An arginine near the tail of the target, perched just after a run of three prolines, is the landmark of this binding site. Nearby lie a short strand, a helix bearing glutamates and a histidine-containing loop. The target is a cupin type-1 domain-containing protein from Halobacteria, possibly just one domain of it, and the binder is a nanobody. Every structure and binding outcome here comes from computation, with nothing measured in the lab.

Target sequence: MATFSTPAIGGADGQAYRFLDTLAYVRVPGTATDGRLSVVDLRMREGHTTPMHVHEDADEAFHVLEGELTAHRPDGTNTVTAGESVVLPRGEPHAVVVESQARAVVSTTPAGFDEFVTAVGEPTDDETVPTEPPSEAAIGRVEELGPEHGISIRGPPPRP

Starting nanobody: QVQLVESGGGLVQAGGSLRLSCTASGYKIRRLEVAWYRQAPGKERELVAAIIFGDGTNYADSVKGRFTISRDNTKNTVSLQMDSLKPEDTAVYYCNADNVFFSAPYLKEFWGQGTQVTVSS

Modelled complex:
Amino acid sequence: MATFSTPAIGGADGQAYRFLDTLAYVRVPGTATDGRLSVVDLRMREGHTTPMHVHEDADEAFHVLEGELTAHRPDGTNTVTAGESVVLPRGEPHAVVVESQARAVVSTTPAGFDEFVTAVGEPTDDETVPTEPPSEAAIGRVEELGPEHGISIRGPPPRP
Amino acid sequence: QVQLVESGGGLVQAGGSLRLSCTASGYKIRRLEVAWYRQAPGKERELVAAIIFGDGTNYADSVKGRFTISRDNTKNTVSLQMDSLKPEDTAVYYCNADNVFFSAPYLKEFWGQGTQVTVSS
């Protein structure tokens, strides 16, 4: 595929989004892959967590570039650090707990998570990793938009 | 900050009913999992009933069929209807909430101050 749009990775290229309590960049939008794949670059503070949730229609892979995170799935947990990856299959509940400030590239197939990030997130010129919980407004957008993006919230994250 | 306030406790005769309420402030109760616990003097605190995200419910065996937990998002409350009360239900009742959208290192667990329920013979 010689015609993919390939923005630079690892720099300040592209529009930053405040996506909940993370800093996110869409590195490969679904439109560049005919809906087959999207890639989102996430920067997450120590202690960032997701709810237990399901992506109904897409598989998700976290490729960790910096720091450490733990994926919680029904079958157990996987703690991954820089250079390692974890796959979170569609239809299966999971939560992610960031153990130390982390950067991960999140690939999804098919695409769609990129659109969720831009719909829920807010464009920002401030490229610092957020340290506060998500705003009430951002949580509201997740509640409103999650279903149409195939994302179902199932409950609180696991306790440490 | 999320605060939980219990109400509805009191003195009641065996066989009677009480309705406890747990009202949240500073957060929407639909985004919480809420449980009622109770503690009698000299005993450990025990789970009584819980309402989970998506409104599933769980009950301790000792209260099944007698107690009903419910959520009212418009009043921002979780209630515990207690019917067919027995002297052994005498305890301080506490509501506890768990935040669906936040976790460690944020403090996510919240407790009310408790409300006394006393069931006389």

Residues are numbered sequentially along each chain, without an antibody numbering scheme. In the starting model, the nanobody's CDR1 loop faces the target's helix, around Glu136, Ile139 and Glu143. CDR2 meets the strand from Ile153 to Gly155, while CDR3 reaches from the Thr49 loop to Pro156 and the landmark Arg159. In each round, a script makes replacements in the incumbent, the best design so far, and the variant is compared with it.

## Round 1: positions 32, 99, 102 and 109

The nanobody takes Leu32 to Ala, Asn99 to Pro, Phe102 to Val and Glu109 to Asp. Phe102 rests on the target's Pro133, Pro134 and Ile139, and Asn99 grazes Pro156 and Pro157. The other two make no lasting contact.

The predicted effect is favorable for binding, and this variant becomes the incumbent. Val102 lies against the target's Thr49 and Pro157, Pro99 keeps its light touch, Asp109 brushes Arg159, and Ala32 stays out of contact. The binder's Val100 also picks up the target's Pro51, and Phe101 picks up Val142, though Ser103 loses its packing on Thr49. CDR3 may be seated better, but no single replacement can take the credit.

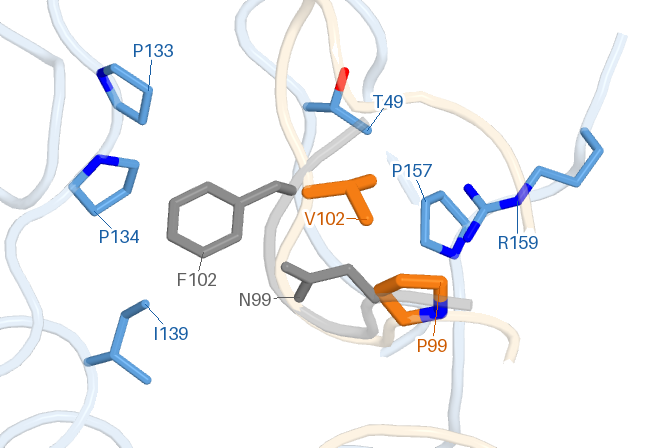
Phe102 to Val and Asn99 to Pro near the target's Thr49, Pro133, Ile139 and Pro157, with old side chains in gray, new ones in orange and target residues in blue. The close-ups each come from a single predicted structure, whose polar contacts are dashed; only those that persist from model to model count as bonds in the text.

## Round 2: position 101

The replacement is Phe101 to Tyr, in CDR3. The old ring sits among the target's Pro51, Ile139, Val142 and Ile153.

For the binder in complex with the target, this is predicted to be an affinity-neutral change, so the incumbent stays. Tyrosine keeps Pro51 and Ile139 but lets go of Val142 and Ile153. Preserving an aromatic ring on this hydrophobic patch seems to be enough.

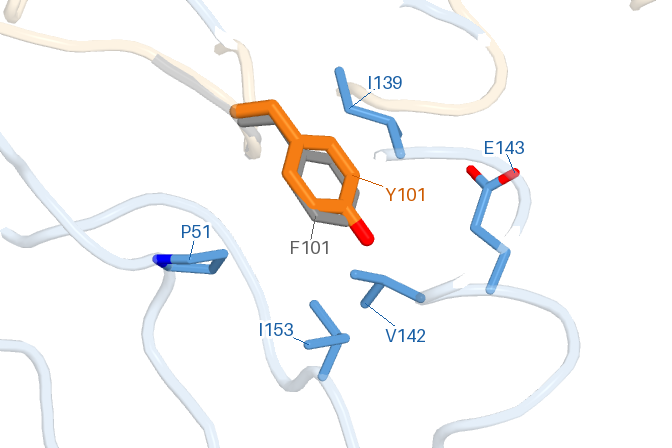
Phe101 to Tyr among the target's Pro51, Ile139, Val142 and Ile153.

## Round 3: positions 30, 31, 101 and 102

This round combines Arg30 to Phe, Arg31 to Gly, Phe101 to Ile and Val102 to Thr. Both arginines form salt bridges with the target's Glu143, and Arg31 also pairs with Glu136 and lies along Ile139. Phe101 covers the hydrophobic patch, with Val102 on Thr49 and Pro157.

The variant's predicted engagement with the target fades sharply, and it is dropped. The model cannot place it reliably, so there are no new contacts to read. Stripping positive charge from beside an acidic helix is a plausible cause, though the CDR3 replacements may contribute.

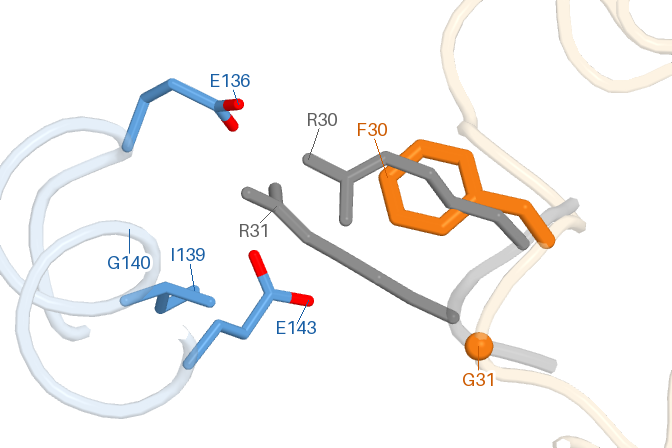
Arg31 to Gly and Arg30 to Phe, overlaid on the earlier pose beside the target's Glu136, Ile139 and Glu143.

## Round 4: positions 31, 33, 101 and 102

Next come Arg31 to Lys, Glu33 to Gln, Phe101 to Ile and Val102 to Ile. Arg31 spans the target's helix glutamates, Glu33 leans on Pro156, Phe101 sits on the hydrophobic patch, and Val102 touches Thr49 and Pro157.

The mutant is classified by prediction as strongly affinity-reducing and is set aside. Again, no trustworthy pose emerges. Each replacement looks conservative, but together they remove a guanidinium group and an aromatic ring, and either loss could matter.

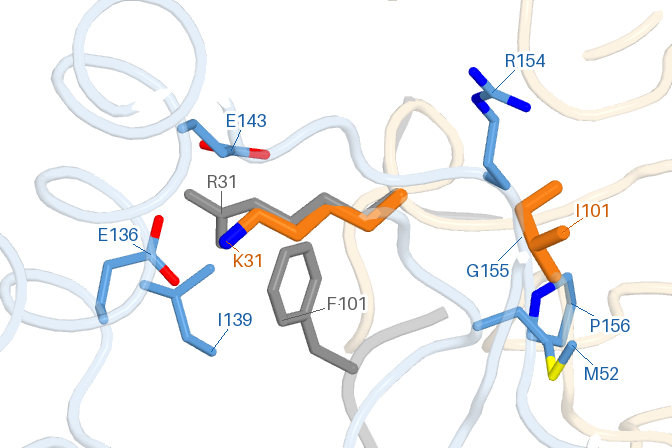
Phe101 to Ile and Arg31 to Lys, overlaid on the earlier pose near the target's Glu136, Ile139, Glu143 and Pro156.

## Round 5: position 53

In CDR2, the replacement is Phe53 to Arg. The phenylalanine lies across the target's Ile153, Arg154 and Gly155.

The computed effect is strongly unfavorable for binding, and the incumbent stands. This one replacement leaves the nanobody without a dependable pose. A flat ring probably suits the strand better than a flexible, charged chain, especially with the target's own Arg154 nearby.

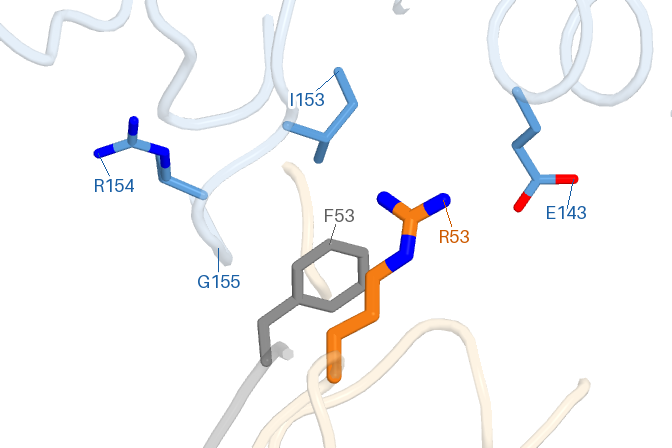
Phe53 to Arg, overlaid on the earlier pose by the target's Glu143, Ile153, Arg154 and Gly155.

## Round 6: positions 31, 53, 101 and 109

The variant carries Arg31 to Asp, Phe53 to Leu, Phe101 to Tyr and Asp109 to Glu. The old residues contact, respectively, the target's acidic helix, its strand, its hydrophobic patch and, faintly, Arg159.

In the modelled complex, this is a severely affinity-reducing change, and it is discarded. Its placement is too uncertain to show contacts. Tyr101 is tolerated alone, so suspicion falls elsewhere, particularly on Asp31, which would face the target's glutamates with a like charge.

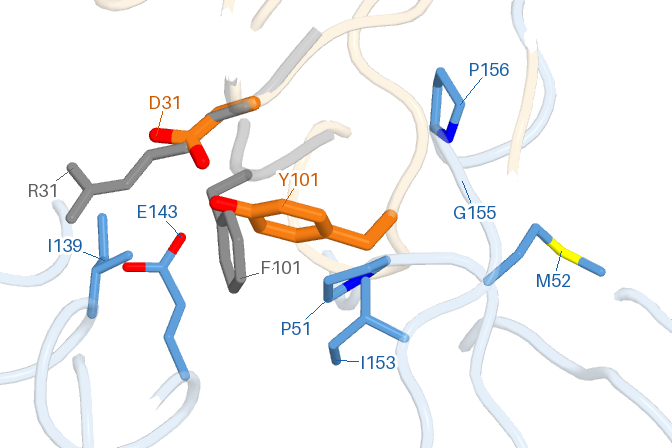
Phe101 to Tyr and Arg31 to Asp, overlaid on the earlier pose near the target's Pro51, Ile139, Glu143 and Ile153.

## Round 7: position 98

The replacement is Asp98 to Phe, in CDR3. The aspartate touches the target's Pro156 and forms a salt bridge with Arg159.

Engagement with the target is predicted to intensify, making this the new incumbent. Phe98 presses against both Pro156 and Arg159. Aromatic rings stack well on proline and arginine, which may be worth more than an exposed salt bridge. Elsewhere, the binder's Ser103 gains the target's His48 and a hydrogen bond to the Thr49 backbone, and Tyr106 reaches Pro133, while Phe101 slips off Val142.

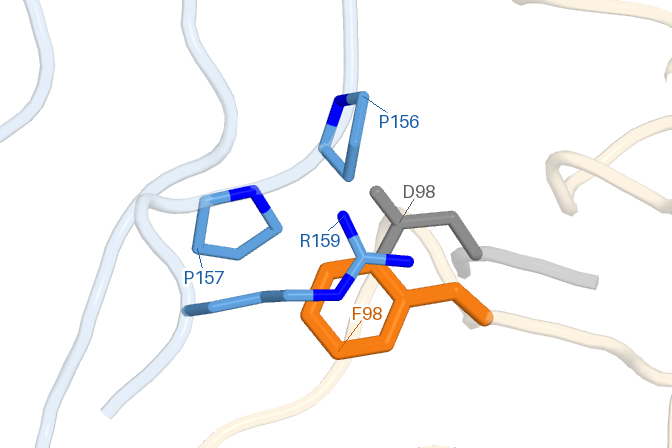
Asp98 to Phe beside the target's Pro156, Pro157 and Arg159.

## Round 8: positions 28, 30, 33 and 98

This round brings Lys28 to Arg, Arg30 to Met, Glu33 to Ser and Phe98 to Leu. Lys28 pairs with the target's Glu136 and Arg30 with Glu143. Glu33 and Phe98 both touch Pro156, with Phe98 also on Arg159.

The predicted classification is strongly affinity-reducing, so none of these is kept. Ser33 and Leu98 retain their predecessors' partners, but Arg28 and Met30 make no sustained contact. The lost salt bridges to the helix are a likely cause, although leucine may also be a poor substitute for the ring.

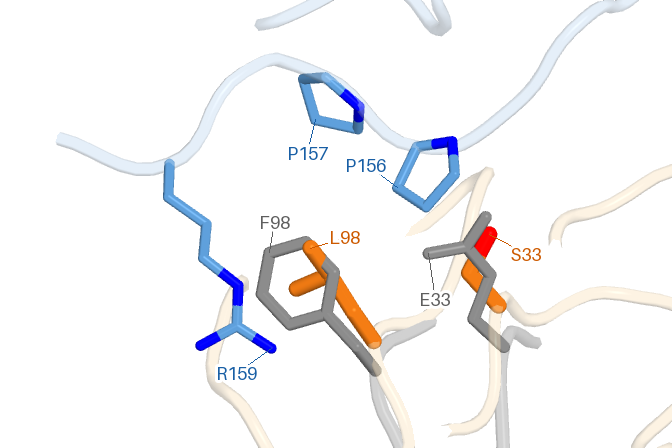
Phe98 to Leu and Glu33 to Ser near the target's Pro156, Pro157 and Arg159.

## Round 9: position 33

The replacement is Glu33 to Asp, shortening a CDR1 side chain that rests on the target's Pro156.

The modelled effect is neutral for binding, and Glu33 remains. Aspartate still reaches Pro156, suggesting that the extra length adds little. The binder's Lys28 loses its salt bridge with the target's Glu136, at no evident cost.

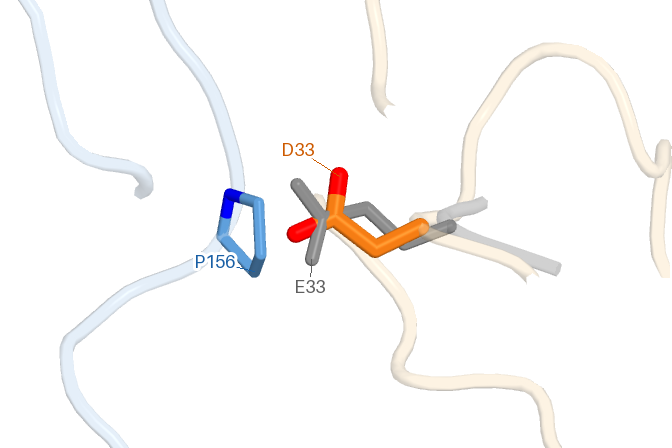
Glu33 to Asp next to the target's Pro156.

## Round 10: position 98

Here the replacement is Phe98 to Val, at the ring that covers the target's Pro156 and Arg159.

For the bound nanobody, this is computed to be an affinity-reducing change, so Phe98 stays. Valine touches Pro156 but falls short of Arg159. Being hydrophobic is apparently not sufficient here without breadth and reach.

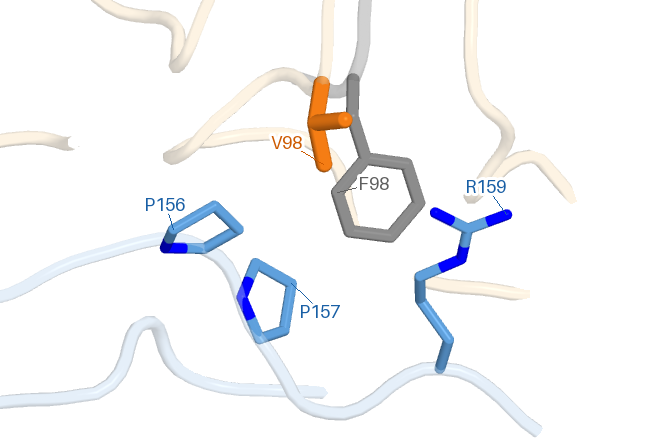
Phe98 to Val beside the target's Pro156, Pro157 and Arg159.

## Round 11: position 31

Arg31 to Lys now appears alone. The arginine bridges the target's Glu136 and Glu143 while lying against Ile139.

The variant's modelled engagement falls away steeply, and the incumbent holds. Lysine keeps Glu136 and Ile139 but loses Glu143. The binder's Phe53 also shifts from the target's Arg154 and Gly155 toward the helix, and Val100 leaves Gly155. Arginine's longer, forked side chain probably spans the glutamates in a way that positive charge alone cannot. This replacement could by itself account for round 4.

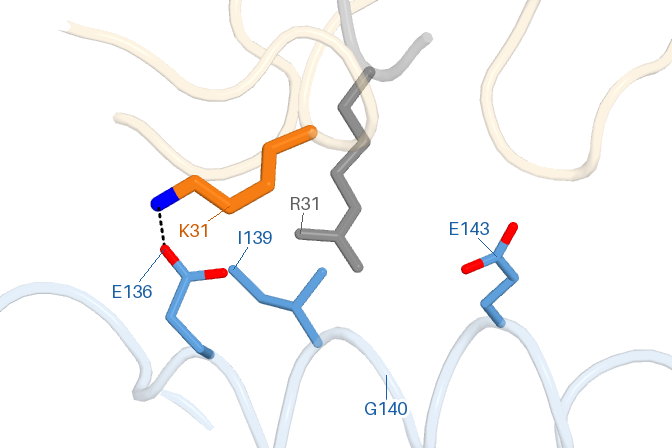
Arg31 to Lys against the target's Glu136, Ile139 and Glu143.

## Round 12: position 101

The replacement is Phe101 to Met. In the incumbent, the ring contacts the target's Pro51, Ile139 and Ile153.

Prediction classes this mutant as affinity-reducing, and it is not adopted. Methionine touches Ile139 and Val142 but gives up Pro51 and Ile153, and the neighboring Val100 also loses Pro51. Tyrosine loses Ile153 without penalty, so the likelier explanation is the missing ring and its hold on Pro51.

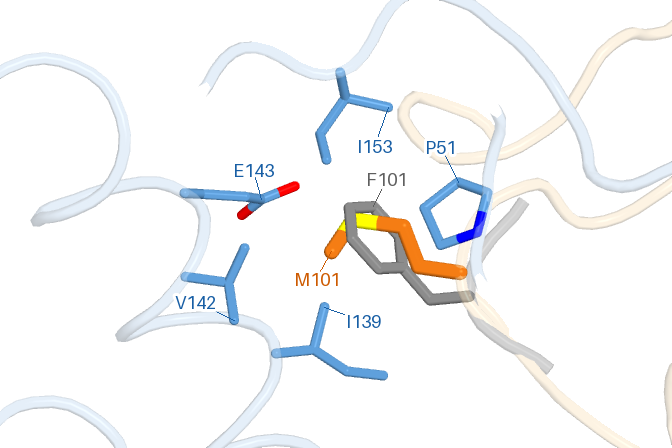
Phe101 to Met among the target's Pro51, Ile139, Val142 and Ile153.

## Round 13: positions 31, 98, 99 and 103

This variant has Arg31 to Ile, Phe98 to Leu, Pro99 to Leu and Ser103 to Asp. Arg31 holds the target's helix glutamates, Phe98 covers Pro156 and Arg159, and Pro99 skims Pro156 and Pro157. Ser103 sits against His48 and hydrogen-bonds to Asp21 and the Thr49 backbone.

The expected effect is heavily unfavorable for binding, leaving the incumbent in place. Ile31 keeps only the target's Ile139, Leu98 keeps only Pro156, and Leu99 remains marginal. Asp103 finds a salt bridge with the target's Arg45 and touches Gly47, but sits near the like-charged Asp21. Given round 11, losing Arg31 may be explanation enough.

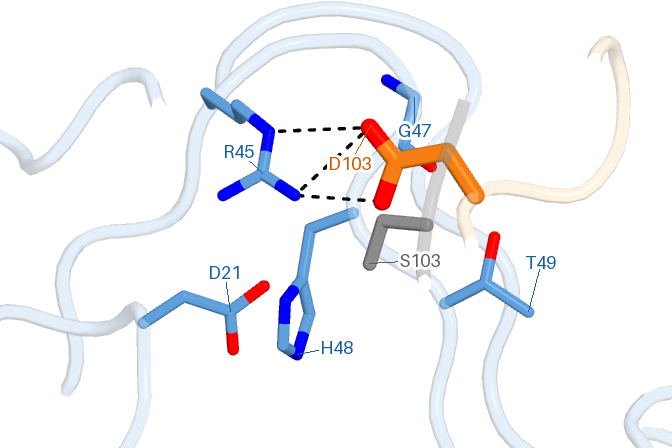
Ser103 to Asp near the target's Asp21, Arg45, Gly47, His48 and Thr49.

## Round 14: positions 98, 102, 103 and 109

CDR3 takes Phe98 to Tyr, Val102 to Phe, Ser103 to Thr and Asp109 to Phe. In the incumbent, Phe98 lies on the target's Pro156 and Arg159, and Asp109 forms a salt bridge with that arginine. Val102 makes a backbone hydrogen bond to Thr49, while Ser103 engages Asp21, His48 and Thr49.

In complex with the target, the variant is predicted to be an affinity-reducing change and is passed over. Tyr98 spreads from Pro156 to Arg159, hydrogen-bonding to the target's backbone, and Phe102 lies on Thr49 and Pro157. However, Thr103 only brushes Pro133, Phe109 has no stable partner, and the binder's Ala104 loses its backbone hydrogen bonds to the target's Arg45 and Gly47. These polar losses may outweigh the added packing.

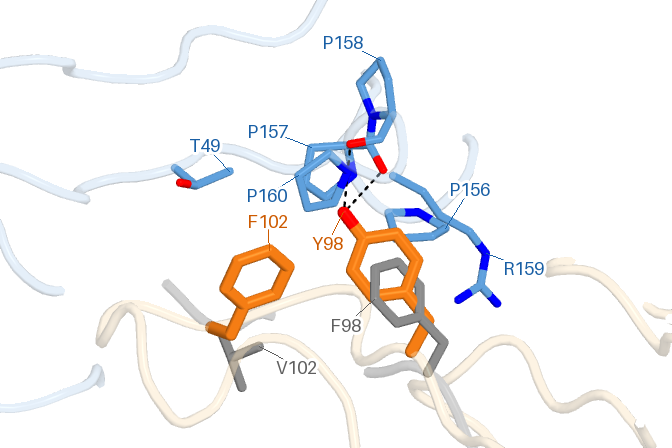
Phe98 to Tyr and Val102 to Phe near the target's Thr49 and the stretch from Pro156 to Pro160.

## Round 15: position 53

The replacement is Phe53 to Tyr, at the CDR2 ring lying over the target's Ile153, Arg154 and Gly155.

Predicted engagement with the target strengthens, and the variant becomes the incumbent. Tyr53 stays on Ile153 and hydrogen-bonds to Glu143, while leaving Arg154 and Gly155. The binder's Phe98 gains the target's Pro160 and Phe101 gains Glu143, though Lys28 loses its salt bridge. Unlike arginine, tyrosine supplies a hydrogen-bond donor while keeping the ring, which probably explains the gain.

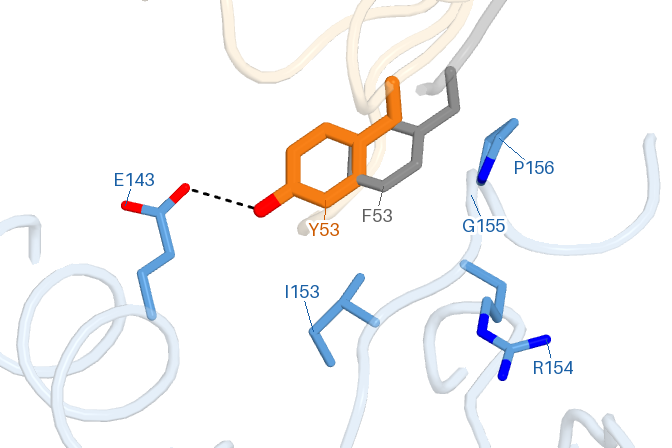
Phe53 to Tyr between the target's Glu143 and the stretch from Ile153 to Pro156.

## What the target wants

The round 15 design is the best overall, with a confidently modelled interface and predicted binding far better than the start. It carries Leu32 to Ala, Phe53 to Tyr, Asp98 to Phe, Asn99 to Pro, Phe102 to Val and Glu109 to Asp.

Final nanobody: QVQLVESGGGLVQAGGSLRLSCTASGYKIRRAEVAWYRQAPGKERELVAAIIYGDGTNYADSVKGRFTISRDNTKNTVSLQMDSLKPEDTAVYYCNAFPVFVSAPYLKDFWGQGTQVTVSS

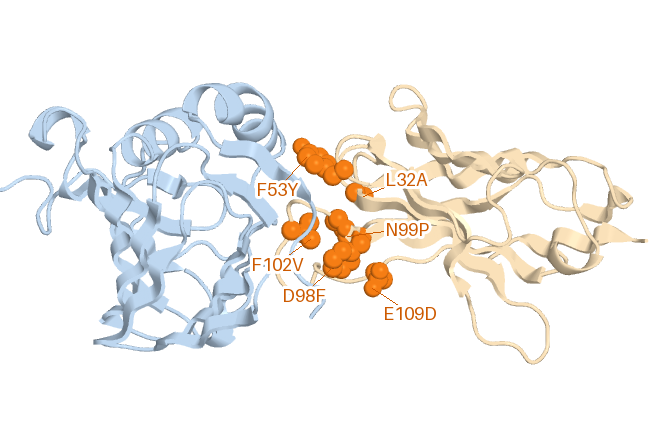
The whole final complex, with the target in pale blue, the binder in pale orange and side chains that differ from the start as orange spheres.

The predictions favor arginine at binder position 31, spanning the target's Glu136 and Glu143. They also favor three aromatic residues: Tyr53 linking Ile153 to Glu143, Phe98 against Pro156 and Arg159, and phenylalanine or tyrosine at 101 over Pro51 and Ile139. Position 33 accepts either acidic residue. Arg30 by the target's Glu143, Ser103 in its Thr49 loop and Asp109 by its Arg159 look worth keeping, although none is tested alone.

The same predictions argue against even lysine at 31, against arginine at 53, and against trading the rings for valine at 98 or methionine at 101. More tentatively, they discourage placing acidic side chains beside the target's helix glutamates or its Asp21.